# Shaping a nanobody against a DUF3795 protein

A loop glutamate, hydrogen-bonded to the backbone of a nanobody's CDR2, marks this site on a DUF3795 domain-containing protein from Methanobacteriaceae.

Target sequence: MKMPEKIDNMMFAPCGMNCKLCIKHISKSNPCPGCLIDSPNKTKNALKCKIKKCLETKRVKYCGRCSEFPCKLMKKQDKNYKKRYNYSTLDNAKRITYTGINRIMLEDKLNWECPSCGGIISIQERVCSDCGLNKED

Starting nanobody: QVQLVESGGGLVQPRGSLRLSCAASGFTSEIRATSWYRQAPGKEREMVSTIGFELGRTNYSDSVKGRFTISRDNAKNTVYLHMNSLKPEDTAVYYCNARLGRSSPWGQGTQVTVSS

Structure prediction before any mutation:
Amino acid sequence: MKMPEKIDNMMFAPCGMNCKLCIKHISKSNPCPGCLIDSPNKTKNALKCKIKKCLETKRVKYCGRCSEFPCKLMKKQDKNYKKRYNYSTLDNAKRITYTGINRIMLEDKLNWECPSCGGIISIQERVCSDCGLNKED
Amino acid sequence: QVQLVESGGGLVQPRGSLRLSCAASGFTSEIRATSWYRQAPGKEREMVSTIGFELGRTNYSDSVKGRFTISRDNAKNTVYLHMNSLKPEDTAVYYCNARLGRSSPWGQGTQVTVSS
């Protein structure tokens, strides 16, 4: 999947995940449309997400704008993503307040676009989805 | 925490075949993708093939498409490169590289020589 000219802001999950960078979204078959899209094609984990259900109850669009931020749910998810992928959803969720979503999406395009072919590099695999080249650190 | 050992290299005639192995040890459950790279004398290291572990996606450089196949045996923590229709241009040291969230270890390499 090629990196778009501009990442749609709807791809920024309330929990701080950028769904454009998710391996399930860039899949060739049955791609996940993103956490904010109402679709049965989401992964089981996306459909059962406790953080999304919490935000609906609290009527807050992003966890970084919640009065309880950073809560236990966010800290638990962040610990898992850091361990597995070296990626902080909590730091991204916090950036909504200080950096803003337009800048976040621009920076993610620059950091996660494959320099060789313009494909998307996933946070899970850290290789280009189109050419297989390693992400530069 | 993860060590990689390549094997299966050697001297082979043109149009011959080899199977390279990349055996992983240590915290192998944390590996998310494995790639084969190669480096010929006086040249930069180049990507040959990659396998992603989440969906089993495979990628190949244009120079090896249709001739090389990457595969994974999860039970043995081993990634293979099946090399067919070998050419003198395939002569290089072949390295495997594992992608973990915090690190990207390399093996020490295995020499493949295709006689001219």
């Amino acid at each position: 999947m090629k990196m778009p000219e501009k990442i749609d802001n709807m791809m920024f999950a309330p929990c701080g995940m950028n769904c454009k960078l998710c391996i399930k979204h860039i899949s060739k078959s049955n791609p996940c449309p993103g956490c904010l899209i109402d679709s049965p094609n989401k992964t089981k984990n996306a459909l059962k997400c406790k953080i999304k259900k919490c935000l609906e109850t609290k009527r807050v669009k992003y966890c970084g704008r919640c009065s309880e931020f950073p809560c236990k749910l966010m800290k638990k998810q962040d610990k898992n993503y850091k361990k597995r992928y070296n990626y902080s959803t909590l730091d991204n969720a916090k950036r909504i307040t200080y950096t803003g979503i337009n800048r976040i999406m621009l920076e993610d395009k620059l950091n996660w676009e494959c320099p060789s072919c313009g494909g998307i590099i996933s946070i899970q695999e850290r290789v280009c989805s189109d050419c297989g080249l390693n992400k530069e650190d | 925490q993860v060590q990689l050992v390549e094997s299966g290299g050697g001297l082979v005639q043109p149009r011959g075949s080899l199977r390279l192995s990349c055996a992983a040890s240590g915290f192998t459950s944390e590996i998310r993708a494995t790639s084969w790279y190669r480096q010929a004398p006086g040249k930069e290291r180049e990507m040959v093939s990659t396998i992603g572990f989440e969906l089993g996606r495979t990628n190949y450089s244009d120079s090896v498409k249709g001739r090389f196949t990457i595969s994974r045996d999860n039970a043995k923590n081993t990634v293979y490169l099946h090399m067919n229709s070998l050419k003198p241009e395939d002569t290089a040291v072949y390295y495997c590289n594992a992608r973990l969230g915090r690190s990207s270890p390399w093996g020490q390499g295995t020499q493949v020589t295709v006689s001219s």

That glutamate is the target's Glu125. Its loop continues through Val127, Gly132 and Asn134, meeting both the CDRs and the framework of the binder. Numbering runs sequentially along each chain and follows no antibody scheme. Every structure and change in binding here is predicted, and none is measured. Each variant is made from the best design so far, the incumbent.

## 1. Glu54Lys

In CDR2, Glu54 rests against the target's Ile23 and hydrogen-bonds through its backbone to Glu125. What does reversing its charge with Glu54Lys do?

Predicted affinity is far lower, and the starting design stays. The variant has no reliable pose from which to read contacts. One possibility is that lysine is repelled by the target's nearby Lys24 and Arg84.

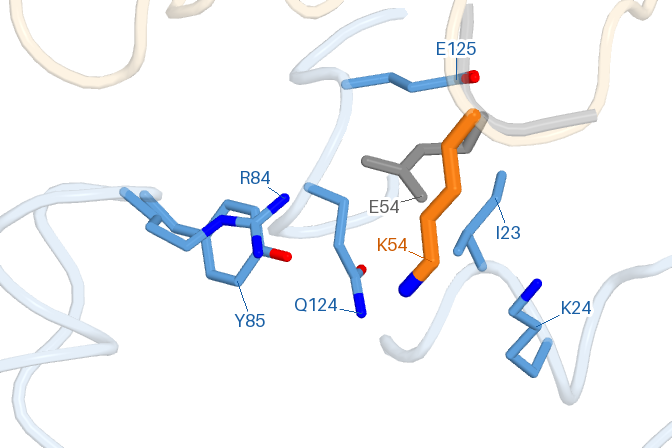
Glu54Lys is laid onto the earlier pose near the target's Ile23, Lys24, Arg84 and Glu125, with the old side chain gray, the new one orange and target residues blue. The close-ups each come from a single predicted structure, whose polar contacts are dashed; the discussion ignores those that don't recur across predictions.

## 2. Gly52Tyr

Gly52, also in CDR2, only grazes the target's Glu125. How does Gly52Tyr fare?

It is predicted to bind far worse and is dropped. No dependable complex emerges. Glycine may leave the room, or allow the backbone shape, that the binder's next residues need to reach Glu125.

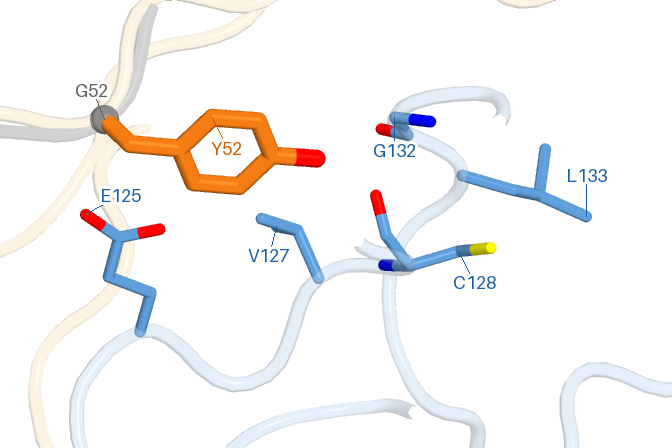
Gly52Tyr is laid onto the earlier pose beside the target's Glu125, Val127 and Gly132.

## 3. Asn59Lys

Asn59 of CDR2 hydrogen-bonds to the backbone of the target's Asp130 and lies against Cys131 and Gly132. What follows from Asn59Lys?

The variant is superior by the score and becomes the incumbent. Lysine bonds to the target's Ser129 backbone and lies along Asp130, Cys131 and Gly132. Elsewhere, the binder's Tyr37 gains contact with target Leu133, while its Leu55 leaves target Ser27. Lysine's reach may suit the loop in this design, despite the like charge of the target's Lys28 nearby.

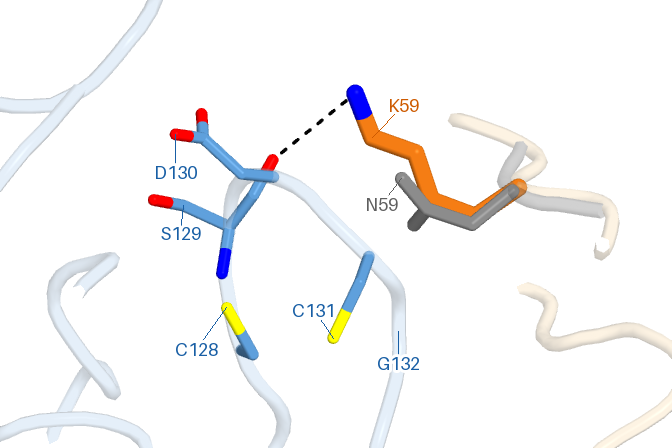
Asn59Lys is shown with the target loop from Cys128 to Gly132.

## 4. Leu55Trp

Leu55 in CDR2 makes a hydrophobic contact with the target's Ile23. What happens when Leu55Trp enlarges it?

The variant is predicted to bind much more weakly and is set aside. It cannot be placed on the target with confidence. The rigid indole may be too large for a spot that accommodates leucine.

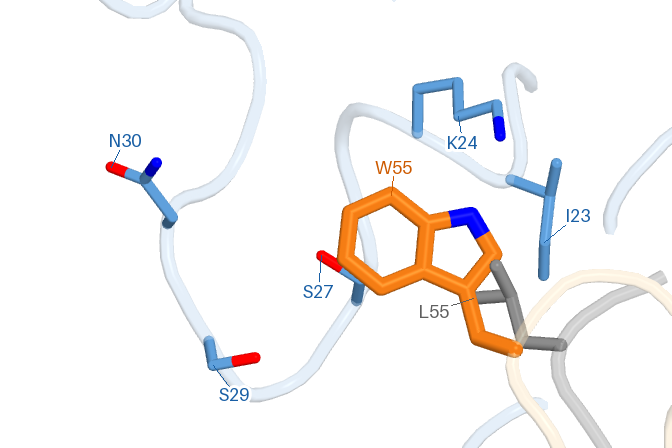
Leu55Trp appears with the target's Ile23, Lys24 and Ser27.

## 5. Gly101Ser

In CDR3, the backbone of Gly101 hydrogen-bonds to the target's Asn86. What is the effect of Gly101Ser?

Predicted affinity is higher, and the replacement is kept. Serine sits against the target's Tyr85 and Asn86, suggesting that a small side chain fills useful space. CDR2 also adjusts: Glu54 meets target Gln124, the Leu55 backbone bonds to target Glu125, and Arg57 bonds to target Ser27. The binder's Tyr37 loses its packing against target Asn134, so the gain may be the net result of several shifts.

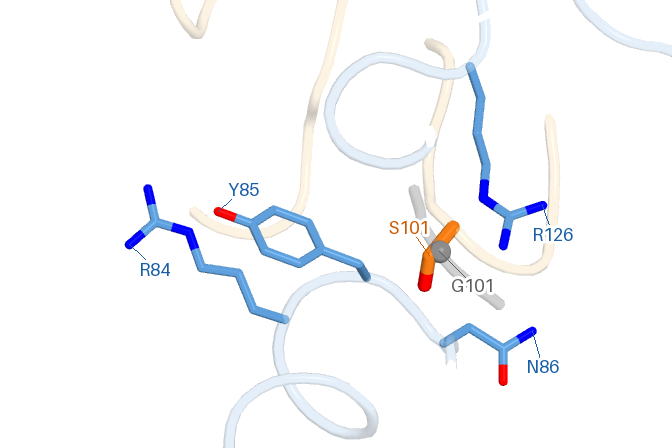
Gly101Ser is shown among the target's Arg84, Tyr85, Asn86 and Arg126.

## 6. Glu30Asp

Glu30 of CDR1 has only a glancing contact with the target's Lys83. Does shortening it with Glu30Asp matter?

Predicted binding is about the same, and the incumbent stays. Aspartate keeps the charge and makes no lasting contact, as befits a position at the edge of the interface.

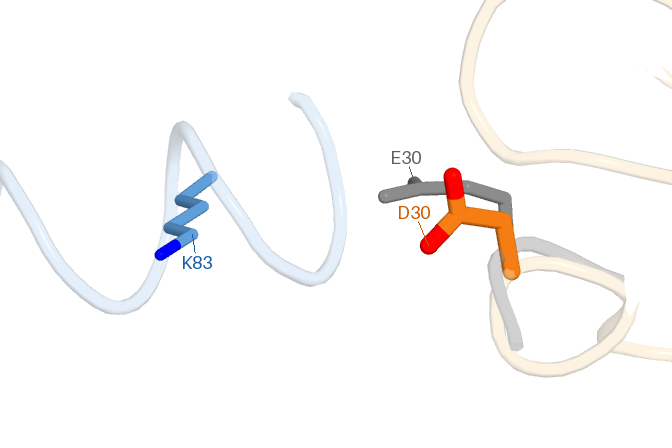
Glu30Asp is drawn with the target's Lys83.

## 7. Ala33Leu+Lys59Tyr

Ala33 of CDR1 touches the target's Val127, while the binder's Lys59 bonds to the Ser129 backbone and follows the target loop to Gly132. What does Ala33Leu+Lys59Tyr yield?

The pair is far inferior by the score and is discarded. No trustworthy pose is found. Both replacements add bulk where the chains already meet, so crowding is plausible, but neither can be singled out.

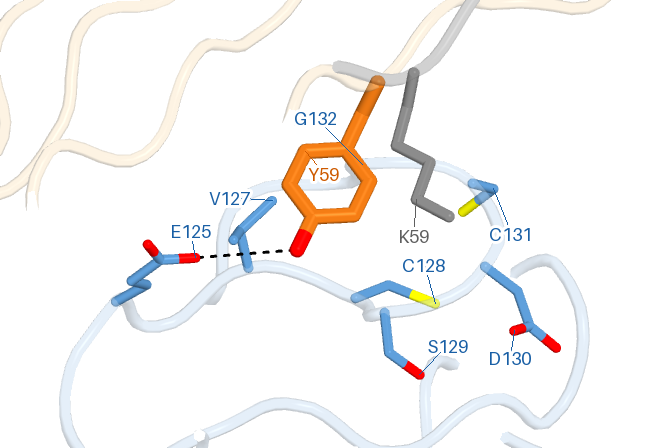
Lys59Tyr is shown with the target's Glu125 and the stretch from Val127 to Gly132.

## 8. Arg57Thr+Ser104Lys

Arg57 in CDR2 hydrogen-bonds to the target's Ser27, and Ser104 in CDR3 to the target's Asn134. How does Arg57Thr+Ser104Lys compare?

It is predicted to bind worse and is not kept. Thr57 has no persistent contact, while Lys104 leans on Asn134 and forms a salt bridge with the target's Glu136. The bridge may not repay the lost hydrogen bonds, though the effects of the replacements cannot be separated.

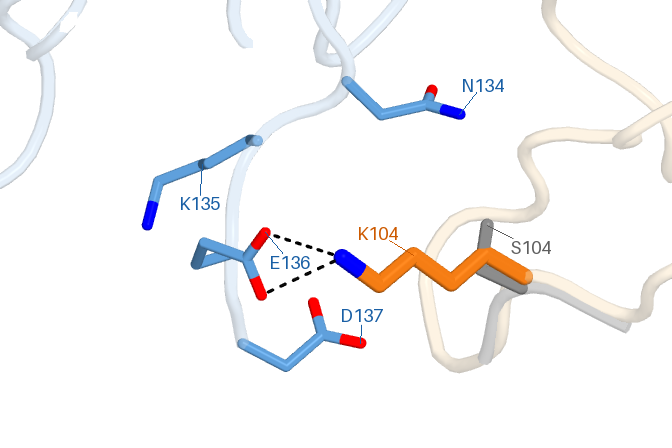
Ser104Lys appears beside the target's Asn134, Lys135, Glu136 and Asp137.

## 9. Thr34Met

Thr34 in CDR1 has no sustained contact with the target. What comes of Thr34Met?

The variant is predicted to bind more tightly and takes over as incumbent. Methionine makes no sustained contact either, but the binder's Met47 now touches target Leu133, and its Arg102 bonds to the backbone of target Lys82. Altered packing within the nanobody could be responsible, since no direct contact explains the gain.

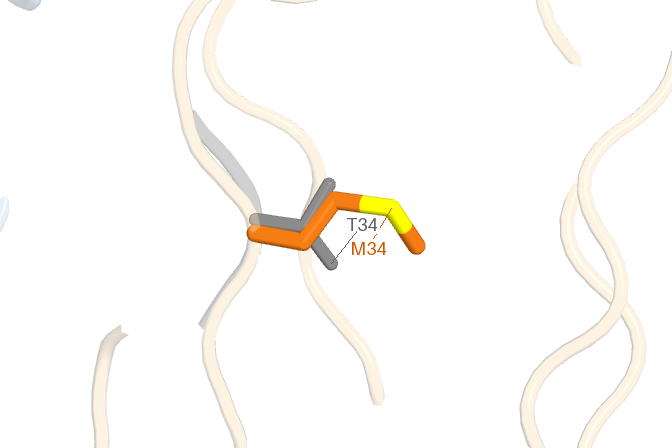
Thr34Met is shown with no target residue close enough to draw.

## 10. Lys59Asn+Ser101Arg

Lys59 bonds to the target's Ser129 backbone and lines the adjoining loop. Ser101 touches target Tyr85 and bonds through its own backbone to target Arg126. Where does Lys59Asn+Ser101Arg land?

Predicted affinity is much lower, so the incumbent holds. Asn59 bonds to the target backbone at Ser129 and Asp130. Arg101 spreads over target residues Lys83 to Asn86 and bonds to the Lys83 backbone, while the binder's Arg102 loses its bond to Lys82. A bulky cation may be unwelcome beside this basic stretch, but this variant alone cannot assign the loss.

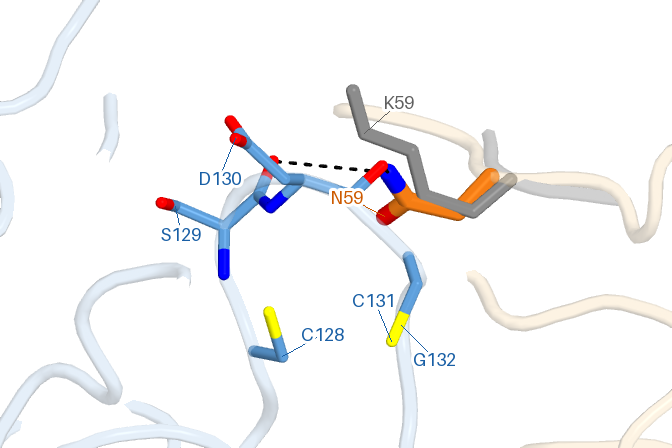
Lys59Asn, one replacement of the pair, is drawn with target residues Cys128 to Gly132.

## 11. Gly52Lys

The binder's Gly52 still only brushes the target's Glu125. What happens when Gly52Lys puts a positive charge near that acid?

The variant is predicted to bind far more weakly and is rejected. Its placement on the target is uncertain. With flexible lysine faring like aromatic tyrosine, limited space or a need for glycine's backbone freedom is the likeliest reading.

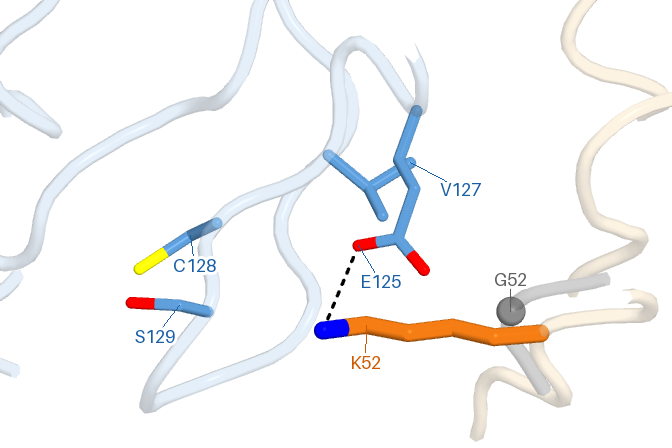
Gly52Lys is shown near the target's Glu125, Val127, Cys128 and Ser129.

## 12. Lys59His

Lys59 bonds to the target's Ser129 backbone and rests on Asp130, Cys131 and Gly132. What does Lys59His change?

The variant is about level by the score, and lysine stays. Histidine bonds to the Asp130 backbone and touches Ser129, Cys131 and Gly132, apparently a comparable hold on the same loop.

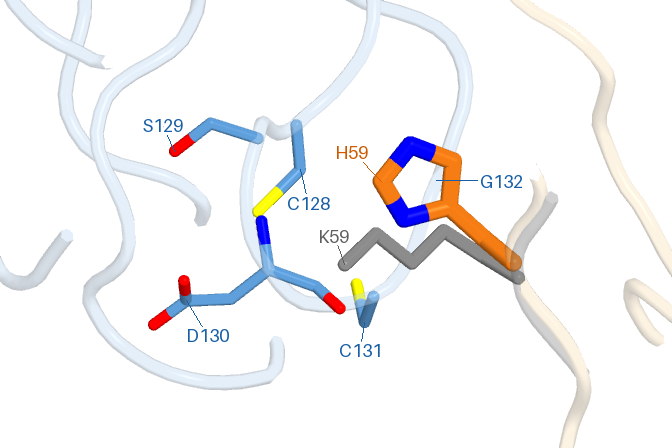
Lys59His appears alongside target residues Cys128 to Gly132.

## 13. Lys59Asn

With Lys59 still lining the target from Ser129 to Gly132, what does Lys59Asn do on its own?

Predicted affinity is essentially unchanged, and the incumbent remains. Asparagine bonds to the target's Asp130 backbone and touches Cys131 and Gly132. The binder's Arg57 gains bonds to the target backbone at Ile26 and Ser129, perhaps compensating. Lysine's advantage in variant 3 therefore seems to depend on context, and the loss in variant 10 points to Ser101Arg.

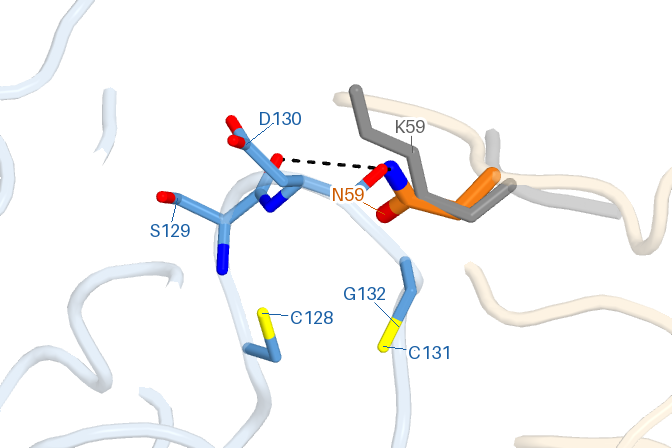
Lys59Asn is shown against the target's Ser129, Asp130, Cys131 and Gly132.

## 14. Thr50Gly+Ser104Asn

Thr50 of CDR2 sits against the target's Val127 and Gly132 and bonds to the Gly132 backbone. The binder's Ser104 bonds to target Asn134. How does Thr50Gly+Ser104Asn perform?

It is predicted to bind far worse, and neither replacement is kept. Asn104 preserves the bond to Asn134, but Gly50 loses threonine's contacts. The binder's Arg99 and Ser101 also lose bonds to target Lys135 and Arg126, respectively, although its Leu55 gains contact with target Lys24. Removing threonine is a plausible cause, but it is not tested alone.

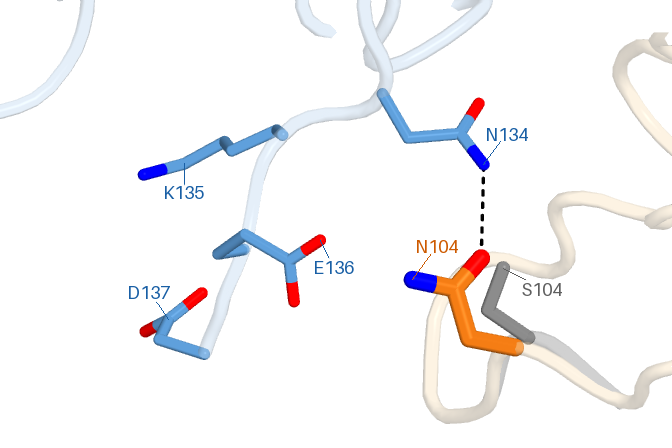
Ser104Asn is drawn with target residues Asn134 to Asp137.

## 15. Glu30Asp+Leu100Phe

Glu30 now has no stable target contact, and Leu100 in CDR3 only skims the target's Arg126. What results from Glu30Asp+Leu100Phe?

The variant is predicted to bind better, and both replacements are kept. Asp30 stays clear of the target, and Phe100 still only skims Arg126. The binder's Arg99 loses contact with target Val127, and its Arg102 loses the bond to target Lys82, so the contacts do not explain the gain. Glu30Asp was neutral in an earlier incumbent, which tentatively points to phenylalanine, perhaps through the shape of CDR3.

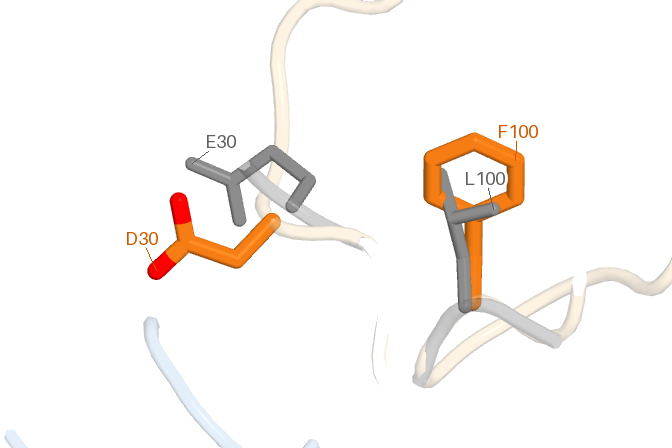
Glu30Asp+Leu100Phe is shown with no target residue near enough to draw.

## The resulting design

The best design overall carries Glu30Asp+Thr34Met+Asn59Lys+Leu100Phe+Gly101Ser. It is predicted to bind far better than the start, and its interface is modelled with confidence.

Final nanobody: QVQLVESGGGLVQPRGSLRLSCAASGFTSDIRAMSWYRQAPGKEREMVSTIGFELGRTKYSDSVKGRFTISRDNAKNTVYLHMNSLKPEDTAVYYCNARFSRSSPWGQGTQVTVSS

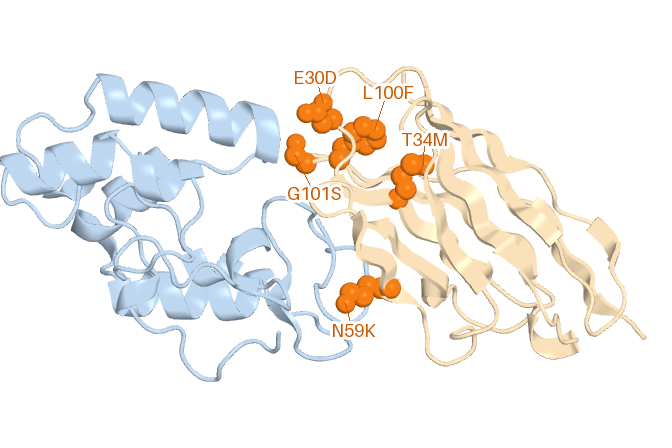
The whole final complex shows the target in pale blue, the binder in pale orange and the side chains that differ from the start as orange spheres.

## What this target wants from a binder

The predictions favor a binder that follows the target loop from Gln124 to Asp137 closely. The backbone of binder residues 53 to 55 bonds to target Glu125, with glycine preferred at 52 and an acidic Glu54 and aliphatic Leu55 against target Ile23. Small Ala33 and hydroxyl-bearing Thr50 cover target Val127, while the binder's Tyr37, Asn97, Arg99 and Ser104 offer hydrogen bonds to target Asn134.

Position 59 suits a polar side chain that bonds to the target backbone, with lysine, histidine and asparagine comparable in the later design tested. Position 101 favors a small serine against target Tyr85 and Asn86. Methionine at 34, and probably phenylalanine at 100, appear to help indirectly.

The predictions argue against large side chains at 52, lysine at 54, tryptophan at 55 and arginine at 101. They also disfavor Ala33Leu+Lys59Tyr, Arg57Thr+Ser104Lys and Thr50Gly+Ser104Asn, each judged only as a pair.